Side-chain replacements in an antibody Fv against a winged helix-turn-helix protein

The starting design was an antibody Fv modelled against a winged helix-turn-helix domain-containing protein from an uncultured Megasphaera species.

Target sequence: RTRGEVLQQTTSYTIRDLTIDKEKFTVLRGQQPIALTPTEFNLLLVLASAPDRVFSRMQLVDKVQGGYGFEGYERTIDTHIRNLRKKLEPDPAHPTYILTVYGIGYKFNGGAHEES

Starting design: VH: EVQLQESGPSLVKPSQTLSLTCSVTGDSVTRDYWSWIRKFPGNKLEYMGYINQLGLALYHPSLKSRISITRDTSKNQYYLQLNSVTTEDTATYYCASLENGVWGAGTTVTVSS VL: DIVLTQSPATLSVTPGDSVSLSCRASQSIDDYLHWYQQKSHESPRLLIKYATELESGIPSRFSGSGSGTDFTLSINSVETEDFGMYFCQQEYIQLYTFGGGTKLEIK

Predicted starting complex, target first:
Amino acid sequence: RTRGEVLQQTTSYTIRDLTIDKEKFTVLRGQQPIALTPTEFNLLLVLASAPDRVFSRMQLVDKVQGGYGFEGYERTIDTHIRNLRKKLEPDPAHPTYILTVYGIGYKFNGGAHEES
Amino acid sequence: EVQLQESGPSLVKPSQTLSLTCSVTGDSVTRDYWSWIRKFPGNKLEYMGYINQLGLALYHPSLKSRISITRDTSKNQYYLQLNSVTTEDTATYYCASLENGVWGAGTTVTVSS
Amino acid sequence: DIVLTQSPATLSVTPGDSVSLSCRASQSIDDYLHWYQQKSHESPRLLIKYATELESGIPSRFSGSGSGTDFTLSINSVETEDFGMYFCQQEYIQLYTFGGGTKLEIK
């Protein structure tokens, strides 16, 4: 009873095979470290924390870039997604983690990844 | 338009703590990552670290035992503390939003007895 | 740390000359290399991002090339306003590093 009351501190977050540590600013895919920029890391954290939720470009700007990027720098989100995919995806041309929802935005693929 | 302005002392004695403030206008300190960079005499730049939108900071390993980056969201400011300074910490200190490519004007800090 | 080595340390030219500034990384950083200009008593100004992408408002006489470990900033027909310091910066890992700089000065 007393043993069961110890709650584990949650500084890390696991989704699929990614382990994200918010305080150490680290990402592992399986056991492989993935080196990300601050914006790429924060983009991944936003998307992966709400799997399968579609975020518009403006929603992502609001969460990771601030107001200056908001007013006409939507291309900057697309650039950061491209760069995130280059580092995170085994094949960036056929992404399986960060998916484009055409005409709407981006989402993290939370449940339909291949088991191969 | 995002603007950043450093403020703080221009002269600090060895072994003391250097404290600098960056005042941010045109954006919230809660919505981006915010950097501190310094330029030594001789034009060498050093990235010191940043504070992200969650208030968590990442520091250069060589400074990790002496540095603290914090913020005050009500004042829309973020701060640099560098403990136990020596003459080798003499530099021009910049705050920056590197995501937006915007730097403060810089403040020169001399560490001298 | 990722070390960026810039050469030459100083480049003396006459307005109208074309020049190339070198930045070499100690490991591959793909195209995560940015170029800045800093004039005396001014803050750094972003010129080129991601090795080749010209920043908005920067004259087309500036261009960047390279990937991996070897990068070049080119200035076609240097103008008097171009003299100053030039730095490269890597964004491959979260703790950025800068090159030692190249001073572009009038001959």

All structures and all effects on binding came from computation, not experiment. Residues are numbered sequentially along each chain, and those of the antibody are marked VH or VL.

VH lay across target Phe25 and Pro38 and reached the stretch from Asp62 to Gly67. VL shared the Phe25 and Pro38 patch and made polar contacts with the target helix bearing Asn83, Lys86 and Lys87. Each variant was compared with the reference, meaning the best design up to that point.

1. The first variant combined VH R31D and VH L58I. VH Arg31 had formed a salt bridge with target Asp62, a backbone hydrogen bond with Gln65 and a contact with Gly66, while VH Leu58 rested on Phe25. The pair was predicted to be strongly deleterious, and no reliable binding mode emerged. Aspartate may have repelled target Asp62, although the two replacements could not be judged separately.

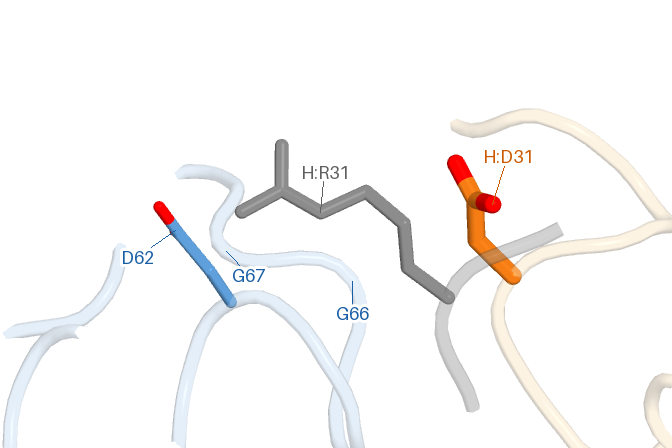
VH R31D is shown with the old side chain in gray, the new one in orange and target Asp62, Gly66 and Gly67 in blue. Throughout, dashed lines are the polar contacts of just the one model drawn; the text follows the consensus of the predictions, so the two can differ.

2. VH L58I, at the contact with target Phe25, was next paired with VL E53D, where the glutamate had only grazed target Arg82. The predicted effect was severely deleterious, leaving the Fv's placement uncertain. Branching closer to the backbone may have made isoleucine fit Phe25 poorly, but the shorter acid could also have contributed.

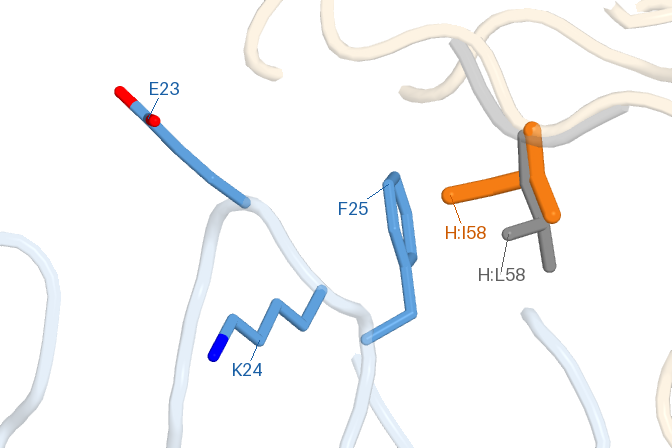
VH L58I is overlaid on the reference pose beside target Glu23, Lys24 and Phe25.

3. VH R31L replaced the arginine paired with target Asp62, and VL Y50L replaced a tyrosine hydrogen-bonded to target Asn83. Together they were predicted to be highly deleterious. No dependable complex was obtained, possibly because leucine could supply neither polar interaction.

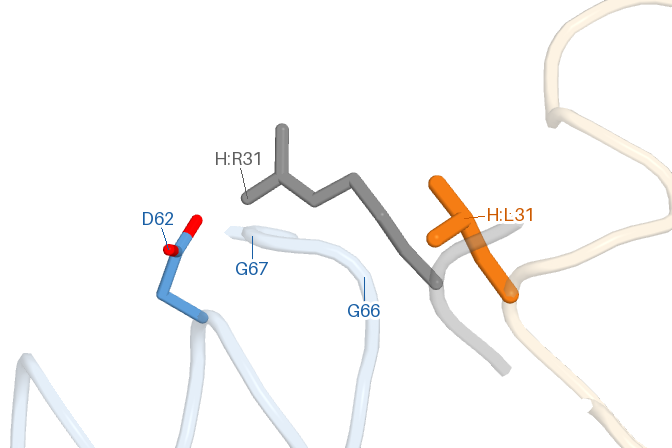
VH R31L appears with target Asp62, Gly66 and Gly67.

4. Two tyrosines were exchanged through VH Y33M and VL Y32H. The first had touched target Pro38; the second had lain against Asn83 and Lys87 and hydrogen-bonded to the Asn83 backbone. This variant was predicted to be strongly deleterious and had no settled orientation. Flexible methionine may have covered Pro38 less well than a ring, though its effect was not isolated.

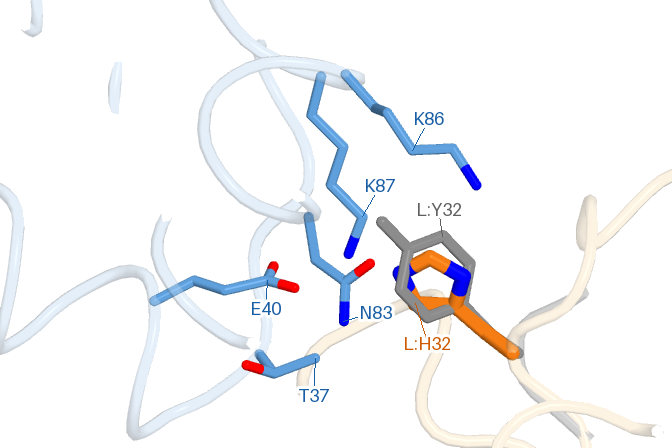
VL Y32H is superimposed on the reference pose near target Glu40, Asn83 and Lys87.

5. VH Y50K put lysine in place of a ring that contacted target Phe25 and Pro38. This replacement alone was predicted to be severely deleterious, and new contacts could not be assigned. A charged, flexible chain was probably a poor partner for two nonpolar rings.

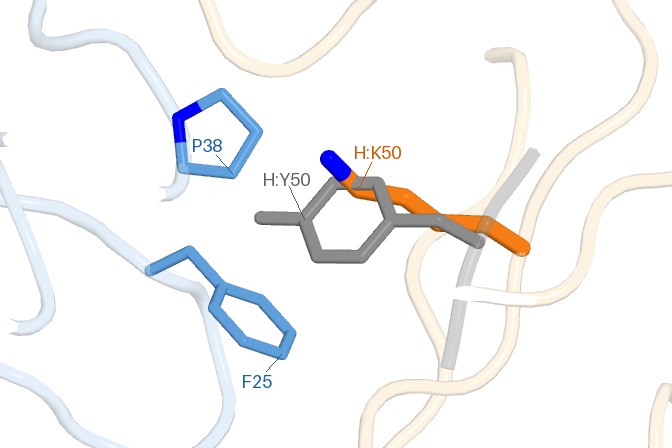
VH Y50K is seen beside target Phe25 and Pro38.

6. VH N100S shortened a residue that only brushed target Tyr68. The change was predicted to be neutral and was not kept. Serine settled against Tyr68, but this peripheral contact apparently added little.

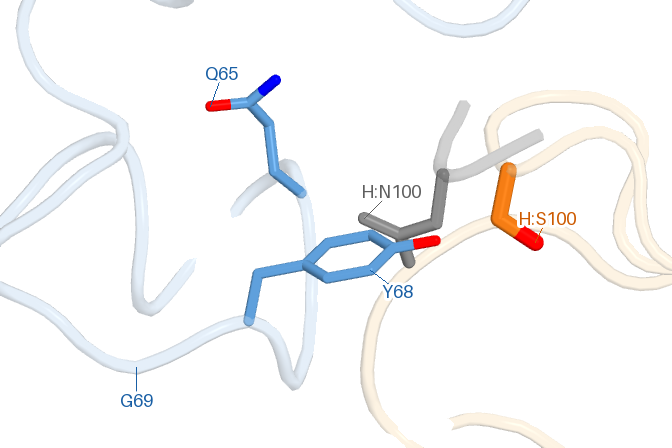
VH N100S is drawn with target Gln65, Tyr68 and Gly69.

7. In VL Y96P, proline replaced a tyrosine resting on target Pro38. The prediction was strongly deleterious, with no trustworthy model of the complex. Proline may have lacked the necessary reach or distorted the third VL binding loop.

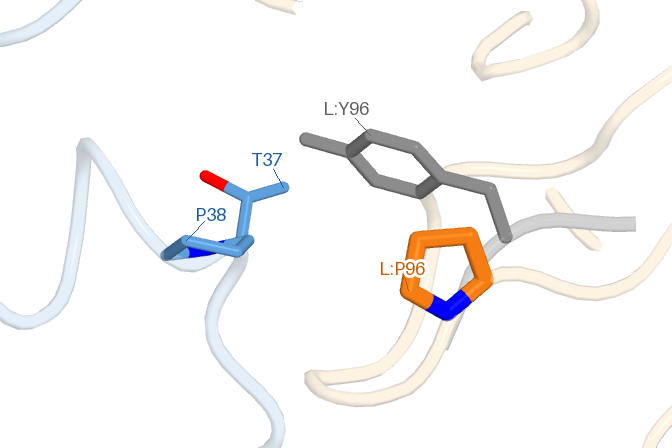
VL Y96P appears near target Thr37 and Pro38.

8. VL Y32D introduced an acid where tyrosine had met target Asn83 and Lys87. It was predicted to be highly deleterious, and the Fv could not be placed with confidence. Despite the nearby lysines, aspartate was perhaps too short, or too costly to strip of water, to stand in for a ring.

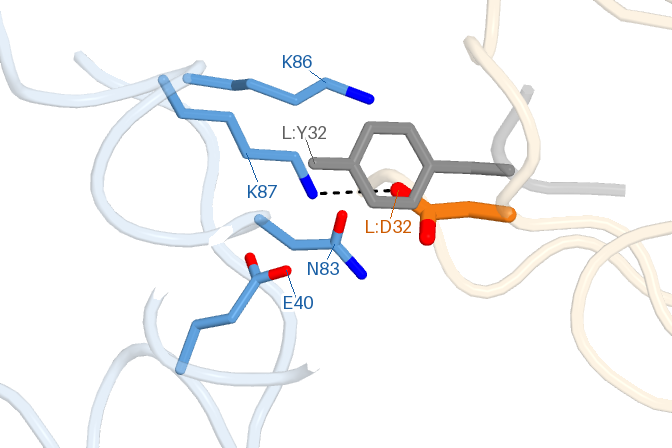
VL Y32D is shown among target Glu40, Asn83, Lys86 and Lys87.

9. VH E99R was combined with VH L58I at the target Phe25 contact. VH Glu99 had hydrogen-bonded to target Thr39, Gln65 and His80. A strongly deleterious effect was predicted, without a clear binding mode. Arginine's bulk and reversed charge plausibly disrupted that polar site, although isoleucine again confounded the interpretation.

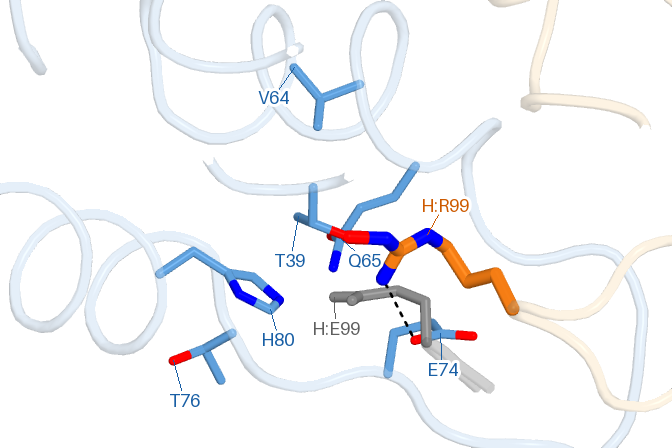
VH E99R is displayed with target residues including Thr39, Gln65 and His80.

10. VH Y50F removed the hydroxyl from a ring touching target Phe25 and Pro38, while VH L58V shortened another partner of Phe25. The combination was predicted to be severely deleterious and gave no reliable pose. Both changes were conservative, which suggested that this patch was sensitive to small losses, but either could have been responsible.

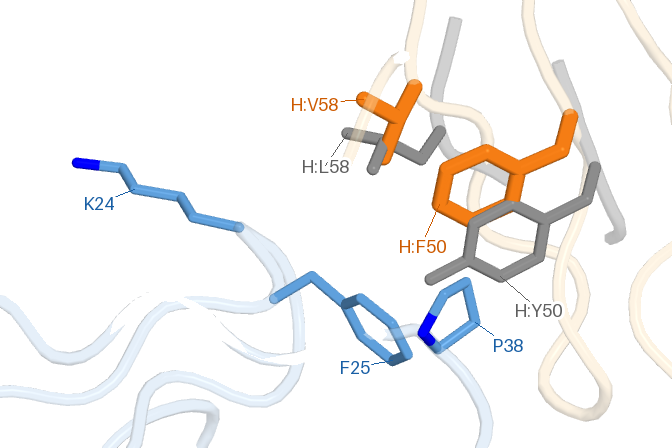
VH Y50F and VH L58V are shown with target Lys24, Phe25 and Pro38.

11. VH A57S altered an alanine at the fringe of target Phe25, and VL Y32H replaced the tyrosine against Asn83 and Lys87. Predicted to be beneficial, the pair became the reference. Serine remained marginal, while histidine kept the packing against Asn83 but lost the hydrogen bond and the Lys87 contact. These contacts did not explain the gain. Histidine's acceptance here did point to VH Y33M as the likelier problem in variant 4.

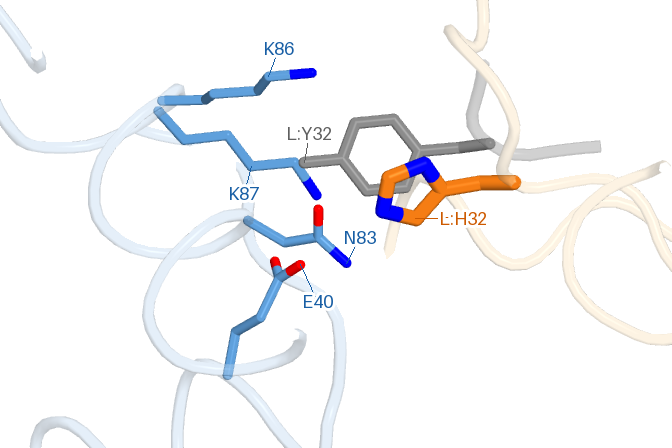
VL Y32H is pictured beside target Glu40, Asn83, Lys86 and Lys87.

12. VL Y96L exchanged the tyrosine on target Pro38 for leucine. The replacement was predicted to be beneficial and was carried forward. Leucine still touched Pro38, although VH Leu56 lost contact with target Phe25, and VL Gln94 with Thr37 and Pro38. A compact hydrophobic side chain seemed to suit the position, provided it did not constrain the backbone as proline would.

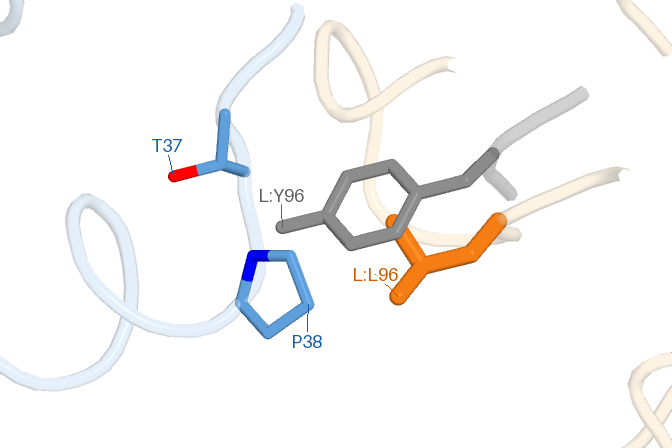
VL Y96L is drawn next to target Thr37 and Pro38.

13. VH N100S was tried on the updated reference, in which the asparagine lightly touched target Gln65, Gly67 and Tyr73. The predicted effect was again neutral, so the reference stood. Serine made no persistent target contact, consistent with a minor role.

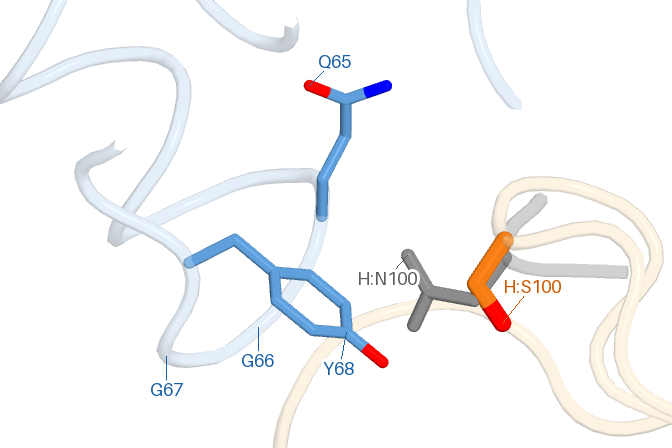
VH N100S appears alongside target Gln65, Gly66, Gly67 and Tyr68.

14. VH R31K changed the arginine that contacted target Gly66 and paired with Asp62, while VH L58A trimmed the leucine on Phe25. This variant was predicted to be strongly deleterious, and its contacts were unresolved. Since lysine preserved the charge, lost packing against Phe25 was a plausible cause, though arginine's shape may also have mattered.

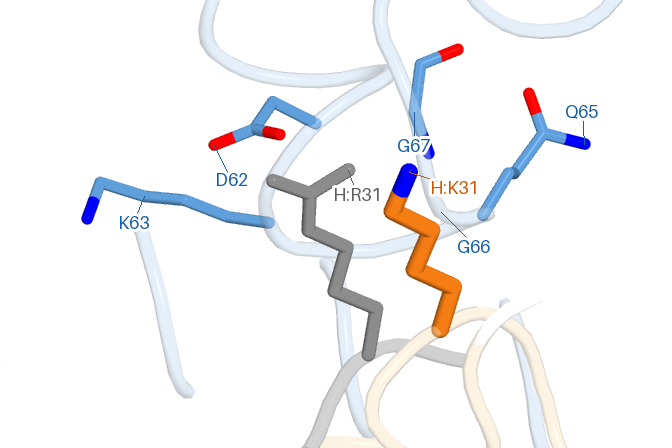
VH R31K is shown near target Asp62, Lys63, Gln65 and Gly66.

15. VH L58Y placed an aromatic ring where leucine had met target Phe25. It was predicted to be beneficial and entered the reference. Tyrosine retained that contact, probably offering Phe25 a broader surface. Elsewhere, VH Arg31 gained backbone hydrogen bonds with target Gln65 and Gly66 and a contact with Tyr68, while VL Gln94 parted from target Phe41.

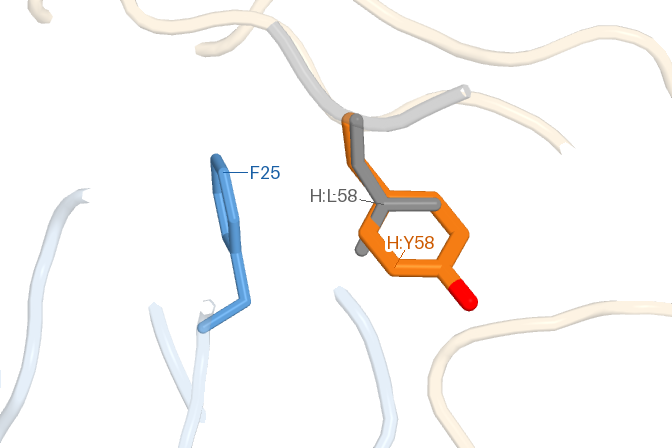
VH L58Y is seen with target Phe25.

16. VH Y33F removed the hydroxyl from a tyrosine lying against target Pro38. The outcome was predicted to be neutral, and the replacement was not retained. Phenylalanine preserved the contact, suggesting that the ring sufficed. VH Asn100 gained a hydrogen bond to the target Gln65 backbone, while VH Arg31 lost its Gly66 hydrogen bond and Tyr68 contact.

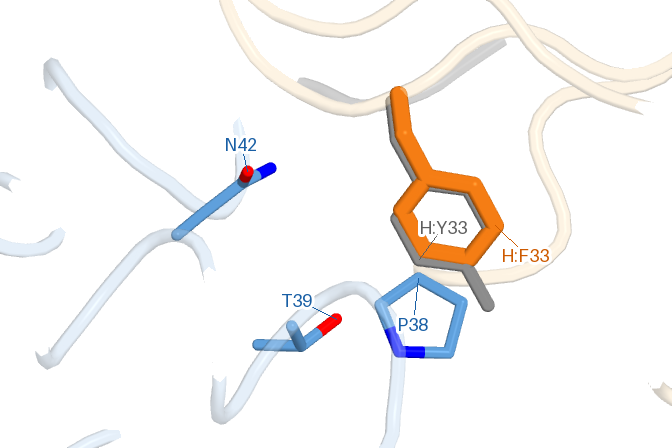
VH Y33F is drawn with target Pro38, Thr39 and Asn42.

17. VH Y33F and VH N100S were then made together, changing the tyrosine on target Pro38 and an asparagine that skimmed Gln65, Gly66 and Gly67. The pair was predicted to be beneficial and became the reference. The Fv shifted, with phenylalanine contacting target Pro38, Thr39 and Asn42 and serine holding no lasting contact. VH Gln53 gained packing against target Val64, Gln65 and Gly66, whereas VH Asp27 lost its Gly66 and Gly67 contacts and VH Arg31 its salt bridge. Each replacement had been neutral alone, so together they may have allowed a better seating.

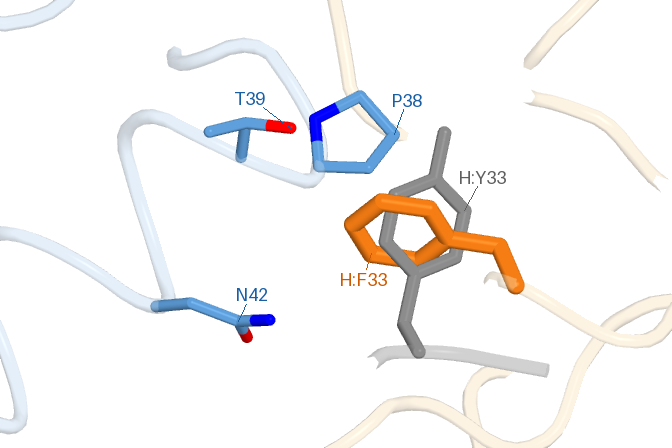
VH Y33F appears beside target Pro38, Thr39 and Asn42.

18. VH Y58I replaced the ring on target Phe25, and VL Y92R replaced a tyrosine that leaned on target Lys87 and hydrogen-bonded to it through the backbone. The variant was predicted to be highly deleterious, with no credible pose. Poorer coverage of Phe25, repulsion between arginine and Lys87, or both could have accounted for this.

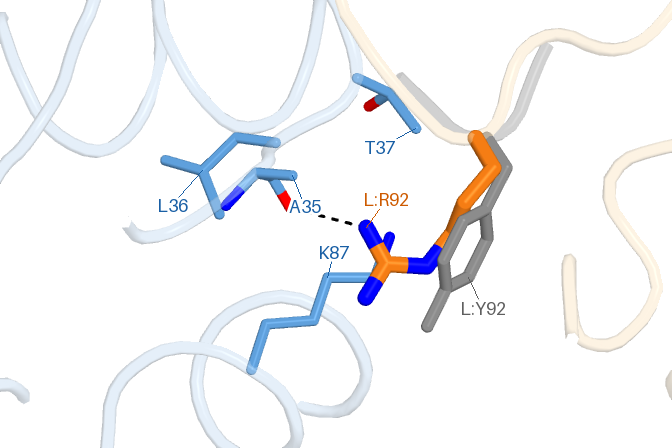
VL Y92R is shown with target Ala35, Leu36, Thr37 and Lys87.

Variant 17 was the best design overall. It carried VH Y33F, A57S, L58Y and N100S with VL Y32H and Y96L. Its interface was modelled with confidence, and it was predicted to bind far better than the starting design.

Final design: VH: EVQLQESGPSLVKPSQTLSLTCSVTGDSVTRDFWSWIRKFPGNKLEYMGYINQLGLSYYHPSLKSRISITRDTSKNQYYLQLNSVTTEDTATYYCASLESGVWGAGTTVTVSS VL: DIVLTQSPATLSVTPGDSVSLSCRASQSIDDHLHWYQQKSHESPRLLIKYATELESGIPSRFSGSGSGTDFTLSINSVETEDFGMYFCQQEYIQLLTFGGGTKLEIK

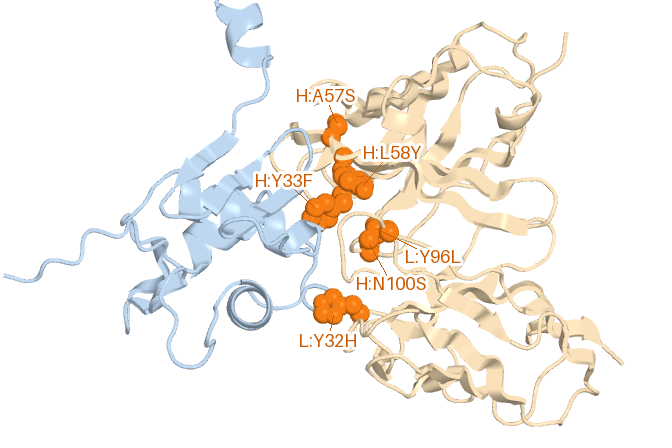
The whole final complex is shown with the target in pale blue, the Fv in pale orange and side chains that differ from the start as orange spheres.

The predictions chiefly favored nonpolar coverage of target Phe25 and Pro38, supplied by aromatic rings at VH positions 33, 50 and 58 and leucines at VH 56, VH 98 and VL 96. Around this core, the amides of VH Asn52 and Gln53 hydrogen-bonded to target Asn42, and VH Arg31 lay against Gly66 and Tyr68. Acidic side chains matched the target's basic flank, with VL Asp30 pairing with Lys86, and VL Asp31 and Glu53 with Arg75. VL Tyr92 held target Lys87, and VL Gln94 bonded to the target backbone at Leu36 and Thr37.

The predictions most clearly disfavored lysine at VH 50, proline at VL 96 and aspartate at VL 32, where histidine was accepted. Small or beta-branched residues at VH 58, replacement of VH Arg31, methionine at VH 33 and arginine at VH 99 or VL 92 were also suspect, though tested only in pairs. The favored binder kept substantial, uncharged side chains over Phe25 and Pro38 and placed complementary polar groups around them.